# Mutating a minibinder against a hemerythrin domain-containing protein

The target is a hemerythrin domain-containing protein from a Deltaproteobacteria bacterium.

Target sequence: MGTVKLRKKNIDALELLVEQHDKVEQLIEQVSNESLIERKQFLFDELAATITAHATMEEKLFYPTVRAEQTQEILLETEHAEIKRAIADLAATDVDDDRFDAKLSVLAEELEHHAREEEEQILFPKLRQLMSAEQLTVLGSEMLALFERLMSTPRRLQRSSEPRRDVSV

Starting binder sequence: SELAIRLALFAGLLERIIKKLRAAGDPDDDEFIRQLEELYARAMELYEEVASGKVSPEEEKELMKRFDELYELFFIFLAEYMKRKRQ

Co-folded model of the target and the binder:
């Protein structure tokens, strides 16, 4: 009723995941290219929050719903653990440390393997054959609602109140 | 074990990076590729020791320290490589 969705009409779970993978890739590039320490830190915090919310949404809704007896779910969750470990290692590294960009490039490679190769190229085609468009749309709506709730935590709100660009003043 | 899984994922990471570097075909990458291939071999040796199932808790702690050393060495090589590529 009321307003048709502000987002793309009929977005399904797999389209949502691809959009979020694209956003994460863009954030990684922004962090990598940023030279101002305070802005680089801000962008990394946004990246870490986005990846964490994305992974939680997958673990709580996507993986349990699409589970099949012979899927790669164990591999995908193990890759999530490594990605979370990489995020923690980056969070403990100063953004101006000589190795920060190297660690960020490893995170990018791990995300590319997990998100593009394992999920988009291998899992998603199988799911399109196993699930109807209506099932994927219902799941996508639930996943988006959870993701938006996770991104609007008090920590997220505190982050958004930080000085904007040029805070490096 | 958790260490065995982490070693397998690390070896997979190294293999994917090596594959991308070889596909790019830049001869200036040859030394870095050789460094990664050595790390891969050492990671697989460590994986086989852990996966044997004949490792005591004390031995596993030592193997974890060796993995941490490989992981740190990897970042040293990677950071040096990235610095060179910018020049």
């Amino acid at each position: 009723m009321g307003t048709v969705k502000l987002r793309k009409k009929n977005i399904d779970a797999l389209e949502l995941l691809v959009e979020q993978h694209d956003k994460v890739e863009q954030l990684i590039e922004q962090v990598s290219n940023e030279s101002l320490i305070e802005r680089k830190q801000f962008l990394f915090d946004e990246l870490a929050a986005t990846i964490t919310a994305h992974a939680t949404m997958e673990e709580k809704l996507f993986y349990p719903t699409v589970r099949a007896e012979q899927t790669q779910e164990i591999l995908l969750e193990t890759e999530h653990a490594e990605i979370k470990r990489a995020i923690a290692d980056l969070a403990a590294t100063d953004v101006d440390d000589d190795r920060f960009d190297a660690k960020l490039s490893v995170l990018a490679e791990e995300l590319e393997h997990h998100a593009r190769e394992e999920e988009e190229q291998i899992l998603f085609p199988k799911l399109r054959q196993l699930m109807s468009a209506e099932q994927l749309t219902v799941l996508g709506s639930e996943m988006l609602a959870l993701f938006e709730r996770l991104m609007s935590t008090p920590r997220r709100l505190q982050r958004s109140s930080e000085p904007r660009r040029d805070v490096s003043v | 074990s958790e260490l065995a899984i982490r070693l397998a994922l690390f070896a997979g990471l190294l293999e994917r990076i090596i594959k991308k570097l070889r596909a790019a075909g830049d001869p200036d990458d040859d030394e870095f590729i050789r460094q990664l291939e050595e790390l891969y071999a050492r990671a697989m040796e460590l994986y086989e020791e852990v996966a044997s199932g004949k490792v005591s808790p004390e031995e596993e702690k030592e193997l974890m320290k060796r993995f941490d050393e490989l992981y740190e060495l990897f970042f040293i090589f990677l950071a040096e490589y990235m610095k060179r590529k910018r020049q």

Every structure and effect described here comes from computational prediction, not from measurement.

## E2K/R6M

In the binder's first helix, E2 forms a salt bridge with target R85, while R6 pairs with target E82 and lies against R85 despite their like charges. What happens when they become lysine and methionine?

Predicted affinity decreases sharply. K2 finds no stable partner, and M6 only grazes target E82 and R85. Both salt bridges are gone, and the lysine is probably repelled by R85. The starting design remains the parent.

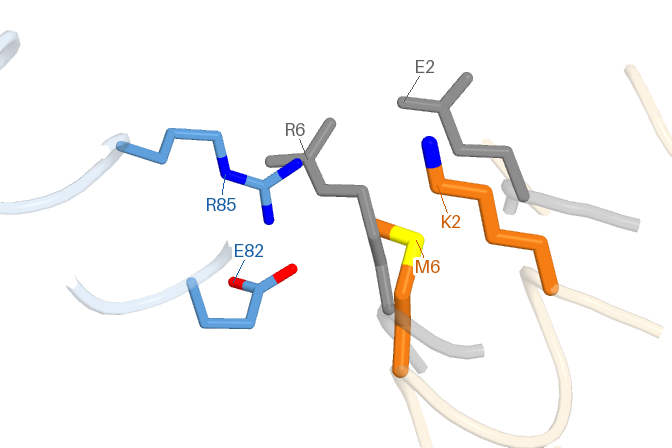
R6M and E2K beside target E82 and R85, with old side chains in gray, new ones in orange and target residues in blue. In every panel, a dashed line is a polar contact in that particular model; only those that persist from model to model count as bonds in the text.

## E72D/F75H

In the binder's third helix, E72 brushes target R99, and F75 rests on target A102, K103 and V106. How does the design fare with aspartate and histidine there?

The result is a predicted loss, so the parent stays. D72 makes no lasting contact, and H75 keeps target K103 and V106 but leaves A102. A smaller, more polar ring may cover this patch less well alongside binder F74, though either mutation could contribute.

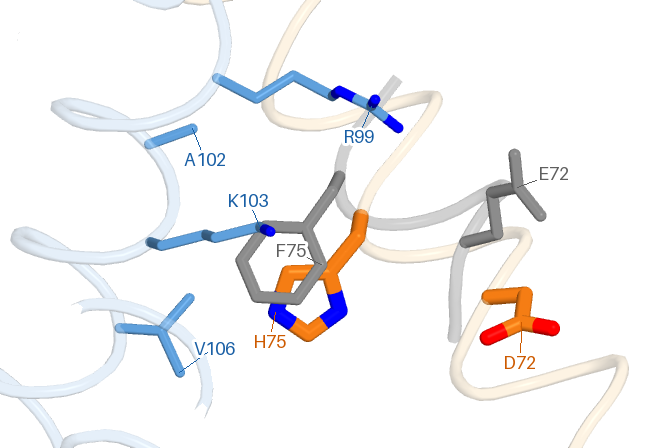
F75H and E72D with target R99, A102, K103 and V106.

## R6L/L78V

Binder R6 bridges to target E82, and L78, in the third helix, sits against target A102. What do leucine at 6 and valine at 78 do?

Predicted affinity is essentially unchanged, and neither mutation is kept. L6 only skims target R85, and the binder loses the salt bridges of both R6 and E2. V78 touches target V106 as well as A102. Either that nonpolar contact compensates, or these bridges are dispensable.

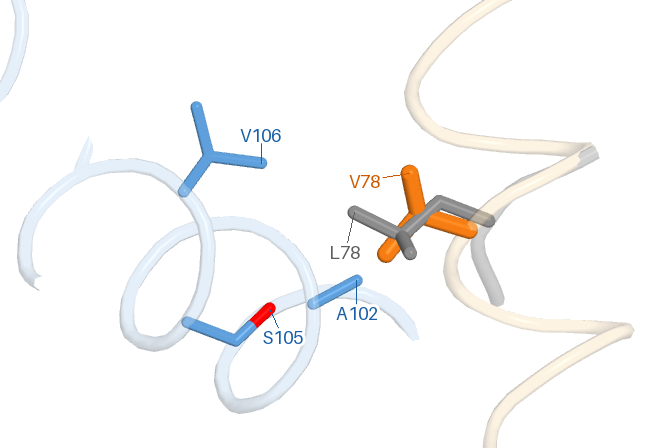
L78V with target A102, S105 and V106.

## R6E/R16M

Like R6 with target E82, binder R16 in the first helix pairs with an acid, target E109, and it also leans on target H113. What follows when these arginines become glutamate and methionine?

The pair is predicted to weaken binding greatly and is dropped. The binder has no reliable placement, so its new contacts are unknown. Plausibly, E6 is repelled by target E82, while uncharged M16 cannot pair with E109.

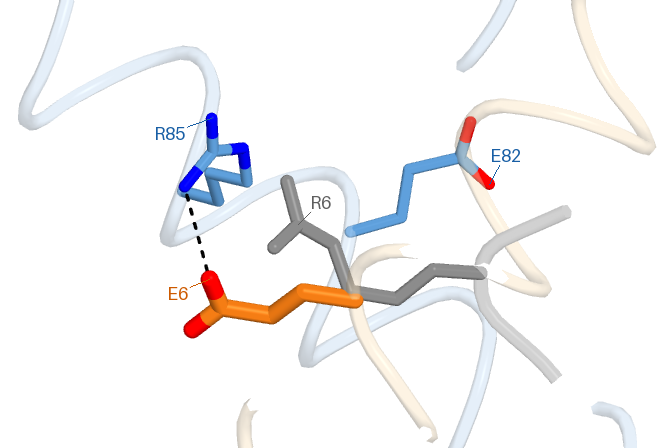
R6E with target E82 and R85.

## E2K/F74Y

Binder E2 pairs with target R85, and F74, in the third helix, lies on target V106. What is the effect of reversing the charge at 2 and adding a hydroxyl at 74?

The predicted effect is strongly negative, with no dependable model of the complex, and the parent stands. E2K has now appeared in two large losses, which suggests that a positive charge near target R85 is unwelcome. The tyrosine hydroxyl may also suit nonpolar V106 poorly.

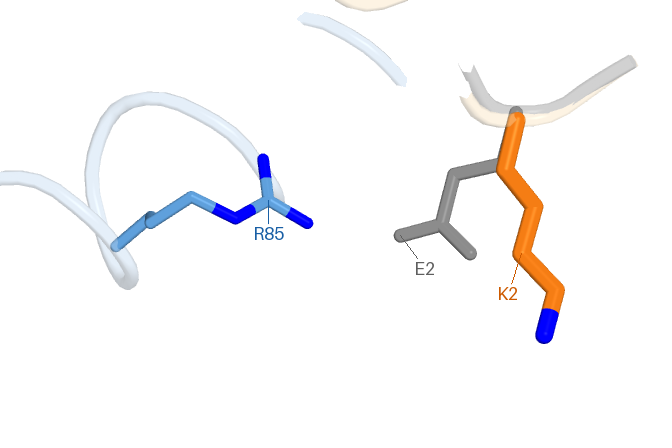
E2K near target R85, with the candidate superimposed on the parent's pose.

## R6Q/L9F

Binder L9 lies against target T78 and E82, one helical turn from the bridge between R6 and E82. How does a candidate with glutamine at 6 and phenylalanine at 9 compare?

Predicted binding holds about level, and the parent is retained. Q6 makes only glancing contact with target E82 and R85. F9 adds target E79 to the leucine's contacts, and binder L13 now reaches target V106. The extra packing may offset the missing salt bridge.

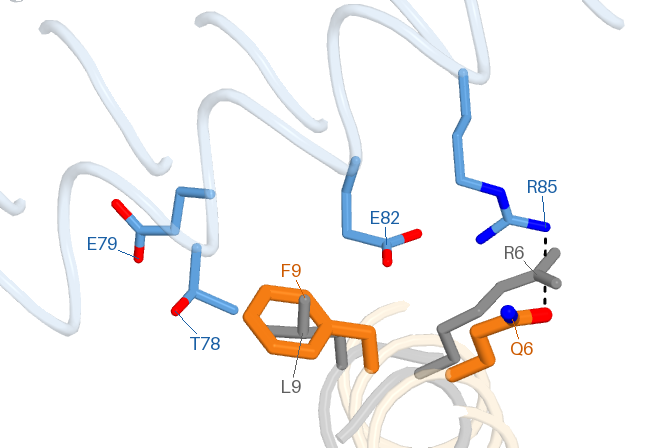
L9F and R6Q with target T78, E79, E82 and R85.

## R16I/I17N

Binder R16 engages target E109 and H113, whereas its neighbor I17 has no consistent contact with the target. What comes of placing isoleucine at 16 and asparagine at 17?

This candidate shows a large predicted loss and is set aside. Its position on the target is uncertain. Losing the charge that pairs with target E109 is a likely cause, although asparagine, a poor helix former, could also unsettle the binder's first helix.

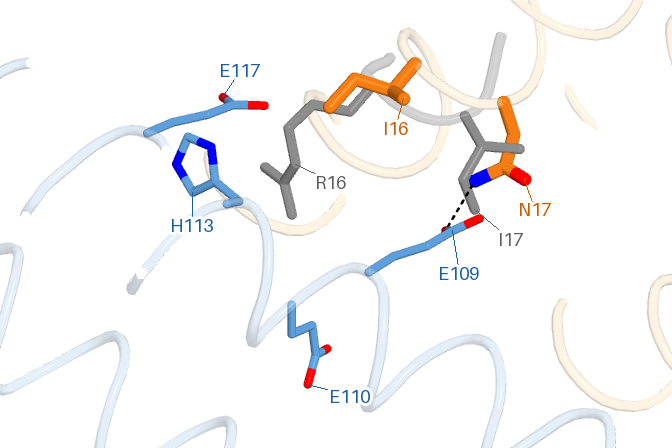
R16I and I17N with target E109, E110, H113 and E117.

## I5L/K61R

Binder I5, in the first helix, just reaches target T78, and K61, in the third, has no regular partner on the target. What do these two conservative mutations do?

Predicted affinity increases, and this candidate becomes the parent. L5 settles against target T78, while R61 still makes no steady contact. Leucine branches farther from the backbone than isoleucine and favors helices, which may help here, but its share of the gain cannot be separated from that of K61R.

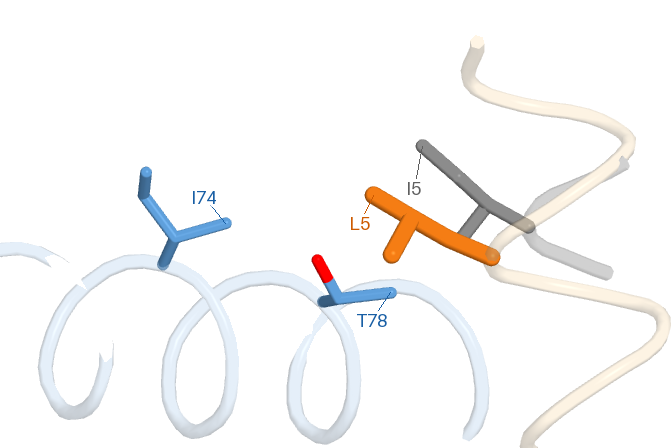
I5L with target I74 and T78.

## E69A/F75H

Binder E69, in the third helix, has no persistent target contact, while F75 covers target A102, K103 and V106. How do alanine and histidine fare on the new parent?

The predicted effect is negative, and both are discarded. A69 stays clear of the target, and H75 again holds target K103 and V106 without A102. The repeat suggests that histidine fits less well than phenylalanine while F74 is its neighbor.

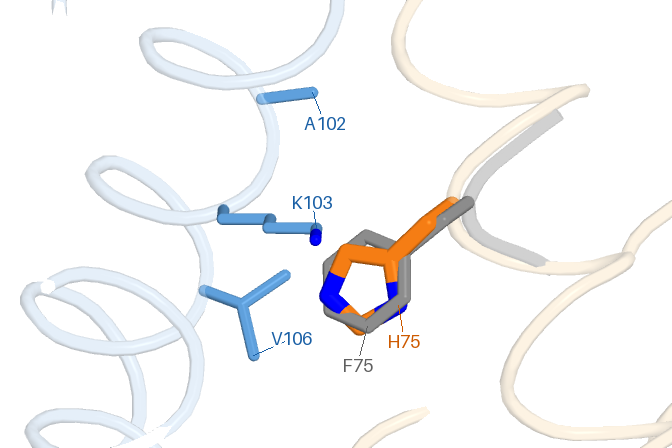
F75H with target A102, K103 and V106.

## R6H/I76T

Binder R6 contacts target E82 and R85, and I76, in the third helix, lightly touches target R99. What happens with histidine and threonine in their places?

Predicted affinity decreases, leaving the parent in place. H6 lies against target E82 and hydrogen-bonds to it, binder L9 gains contact with E82, and T76 still only brushes R99. The salt bridges of binder R6 and E2 vanish, but R6L/L78V tolerated that, so the contacts do not fully explain this loss.

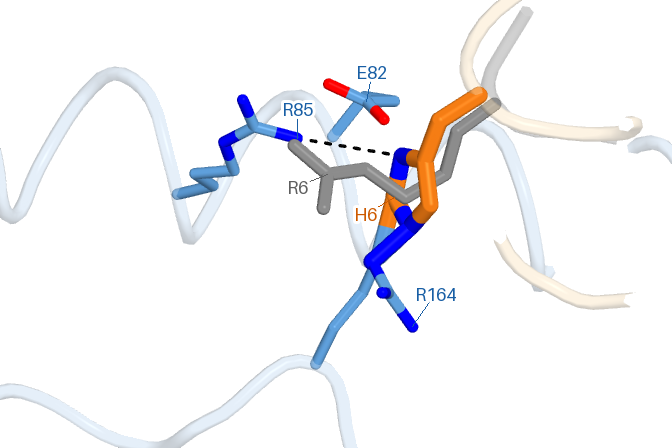
R6H with target E82, R85 and R164.

## L13F/L78I

Binder L13, midway along the first helix, rests on target E109, and L78 on target A102. What is the effect of phenylalanine at 13 and isoleucine at 78?

These mutations are predicted to weaken binding substantially, and neither carries forward. I78 keeps target A102, and F13 spreads across target V106, E109 and E110, but binder R16 loses its bridge to E109. The bulky ring may disrupt that pairing, a reminder that more contact need not mean a better fit.

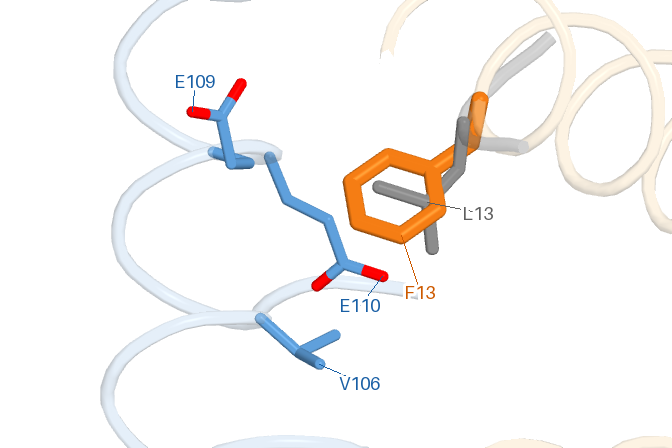
L13F with target V106, E109 and E110.

## F74L/F75H

Binder F74 sits on target V106, and F75 on target A102, K103 and V106. What follows when these adjacent rings become leucine and histidine together?

The result is a predicted gain, making this the new parent. L74 keeps target V106, while H75 retains only K103. Elsewhere, binder L13 meets target E110, binder Y71 hydrogen-bonds to E110, and binder I76 closes onto target R99. Since F75H accompanied losses before, the smaller L74 may let the helix seat differently, either by itself or together with the histidine.

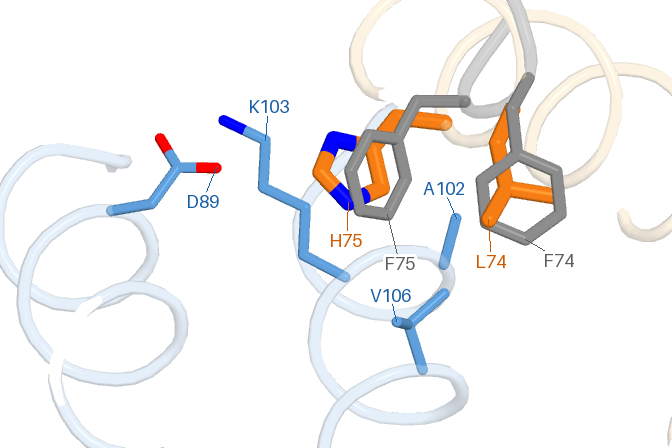
F75H and F74L with target D89, A102, K103 and V106.

## L78K/R86Q

Binder L78 lies on target A102, and R86, near the binder's end, now only grazes target D101. How does the parent respond to lysine at 78 and glutamine at 86?

Predicted affinity decreases steeply, no trustworthy binding pose emerges, and the candidate is dropped. With R86 making so little contact, lysine is the likelier cause. It would push a long, charged side chain against target A102 and V106, close to the positive K103.

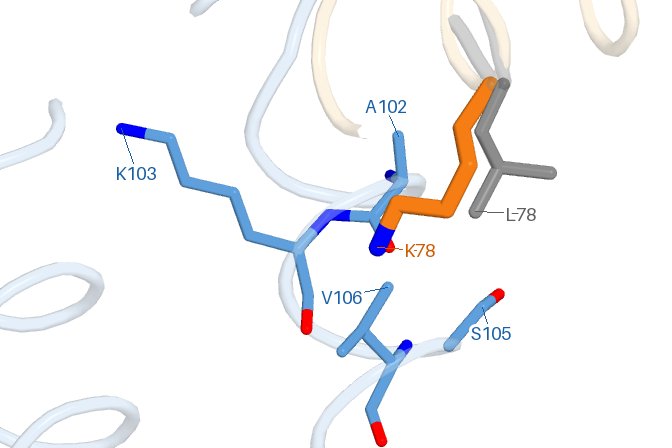
L78K near target A102, K103, S105 and V106, with the candidate overlaid on the parent's pose.

## R6K/R16N

Binder R6 pairs with target E82 and touches R85, while R16 pairs with target E109 and touches H113. What do lysine at 6 and asparagine at 16 do?

The candidate shows a predicted loss and is not kept. K6 preserves the bridge to target E82, but N16 only skims target E109, H113 and E117. Binder H75 gains target V106, while binder E2 and K83 lose their bridges to target R85 and D98. The short, neutral asparagine is a likely contributor, as every replacement of R16 has accompanied a predicted loss.

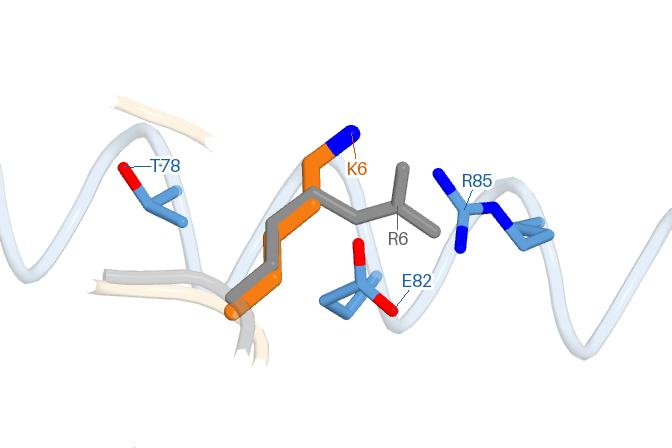
R6K with target T78, E82 and R85.

## Y71K/H75F

In the binder's third helix, Y71 hydrogen-bonds to target E110, and H75 rests on target K103. What happens if 71 becomes lysine and 75 returns to phenylalanine?

There is no appreciable predicted change, so the parent stays. F75 touches target K103 and V106, but K71 finds no lasting partner, and binder L13 and L74 lose target E110 and V106, respectively. The broader ring may offset those losses, and neither Y71 nor H75 appears essential.

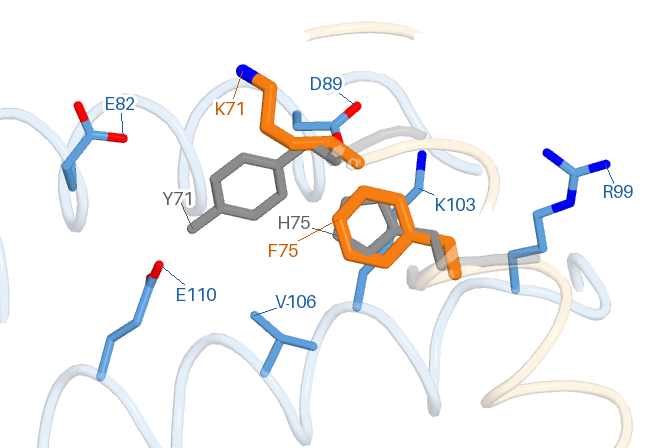
H75F and Y71K with target E82, D89, R99, K103, V106 and E110.

## L5M/I76L

Binder L5 now nestles against target L75 and T78, and binder I76 against target R99. How do methionine at 5 and leucine at 76 compare?

The predicted effect is about neutral, and the parent is unchanged. M5 trades target L75 for I74 while keeping T78, and L76 holds on to R99. Binder K83 no longer packs against target D98. Both positions seem to accept another nonpolar side chain of similar size.

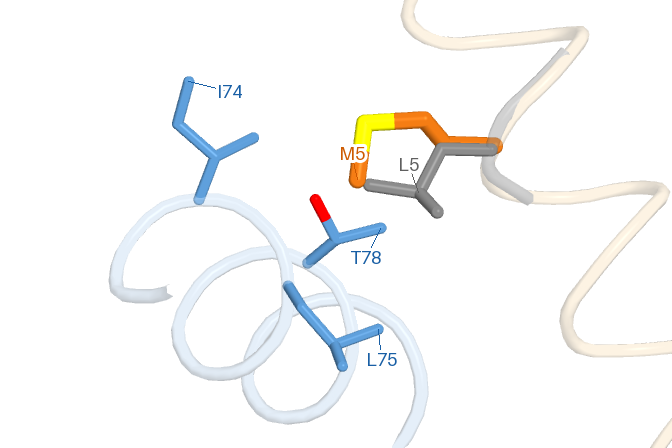
L5M with target I74, L75 and T78.

## L5E/L78N

Binder L5 contacts target L75 and T78, and binder L78 contacts target A102. What comes of replacing these leucines with glutamate and asparagine?

Predicted affinity stays about the same, and the mutations are not adopted. E5 only brushes target I74 and T78. N78 stays against target A102 and hydrogen-bonds to its backbone and to target S105, while binder H75 gains target V106. These bonds may repay the cost of a polar group, and packing at position 5 may matter only modestly.

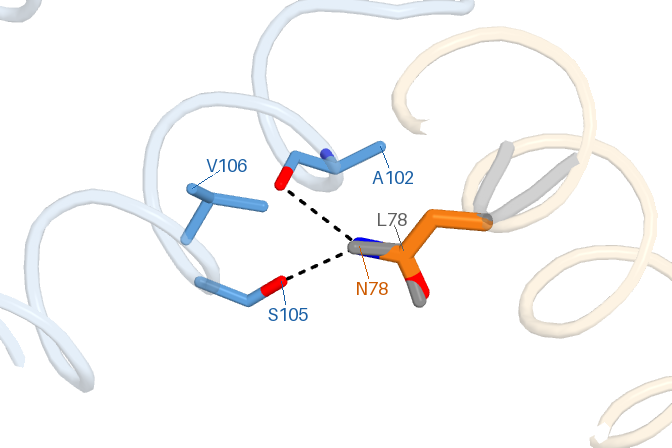
L78N with target A102, S105 and V106.

## The resulting design

The best design carries I5L/K61R/F74L/F75H. It shows a large predicted gain over the start, and its interface is modelled with confidence.

Final binder sequence: SELALRLALFAGLLERIIKKLRAAGDPDDDEFIRQLEELYARAMELYEEVASGKVSPEEERELMKRFDELYELLHIFLAEYMKRKRQ

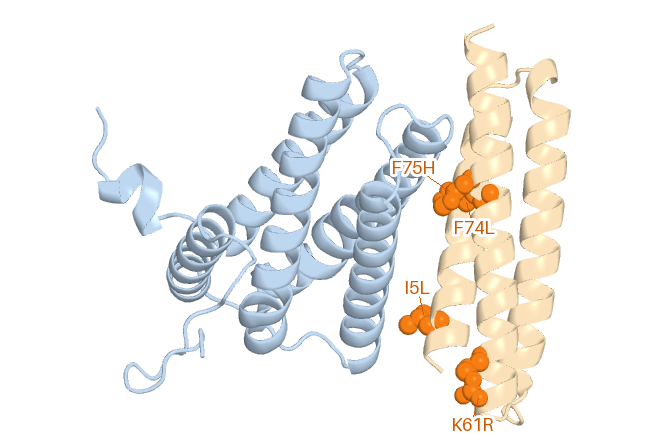
The whole final complex, with the target in pale blue, the binder in pale orange and the side chains that differ from the start as orange spheres.

## What this target wants from a binder

Mutations always came in pairs, so preferences at single positions are inferences. Along the binder's first helix, the predictions favor complementary charges: R16 and K20 facing target E109 and E112, and E2 facing target R85. R16 has the strongest support, while K20 was never varied. R6 suits target E82, although leucine and glutamine are tolerated alongside other changes. Between these charges, leucines at 5, 9 and 13 cover target L75, T78, E79, E109 and E110, with room for alternatives at 5 and 9.

Along the third helix, the predictions favor moderately sized, uncharged side chains over target A102, K103 and V106. That means leucine at 74, histidine or phenylalanine beside it at 75, and leucine, valine or a hydrogen-bonding asparagine at 78. Around this patch, binder Y71 bonds to target E110, binder E72, I76 and A79 meet target R99, binder M82 covers target D101 and A102, and binder K83 pairs with target D98.

On the binder, the predictions argue against lysine at 2 or 78, glutamate at 6, a bulky ring at 13, an uncharged residue at 16, and histidine at 75 while phenylalanine remains at 74.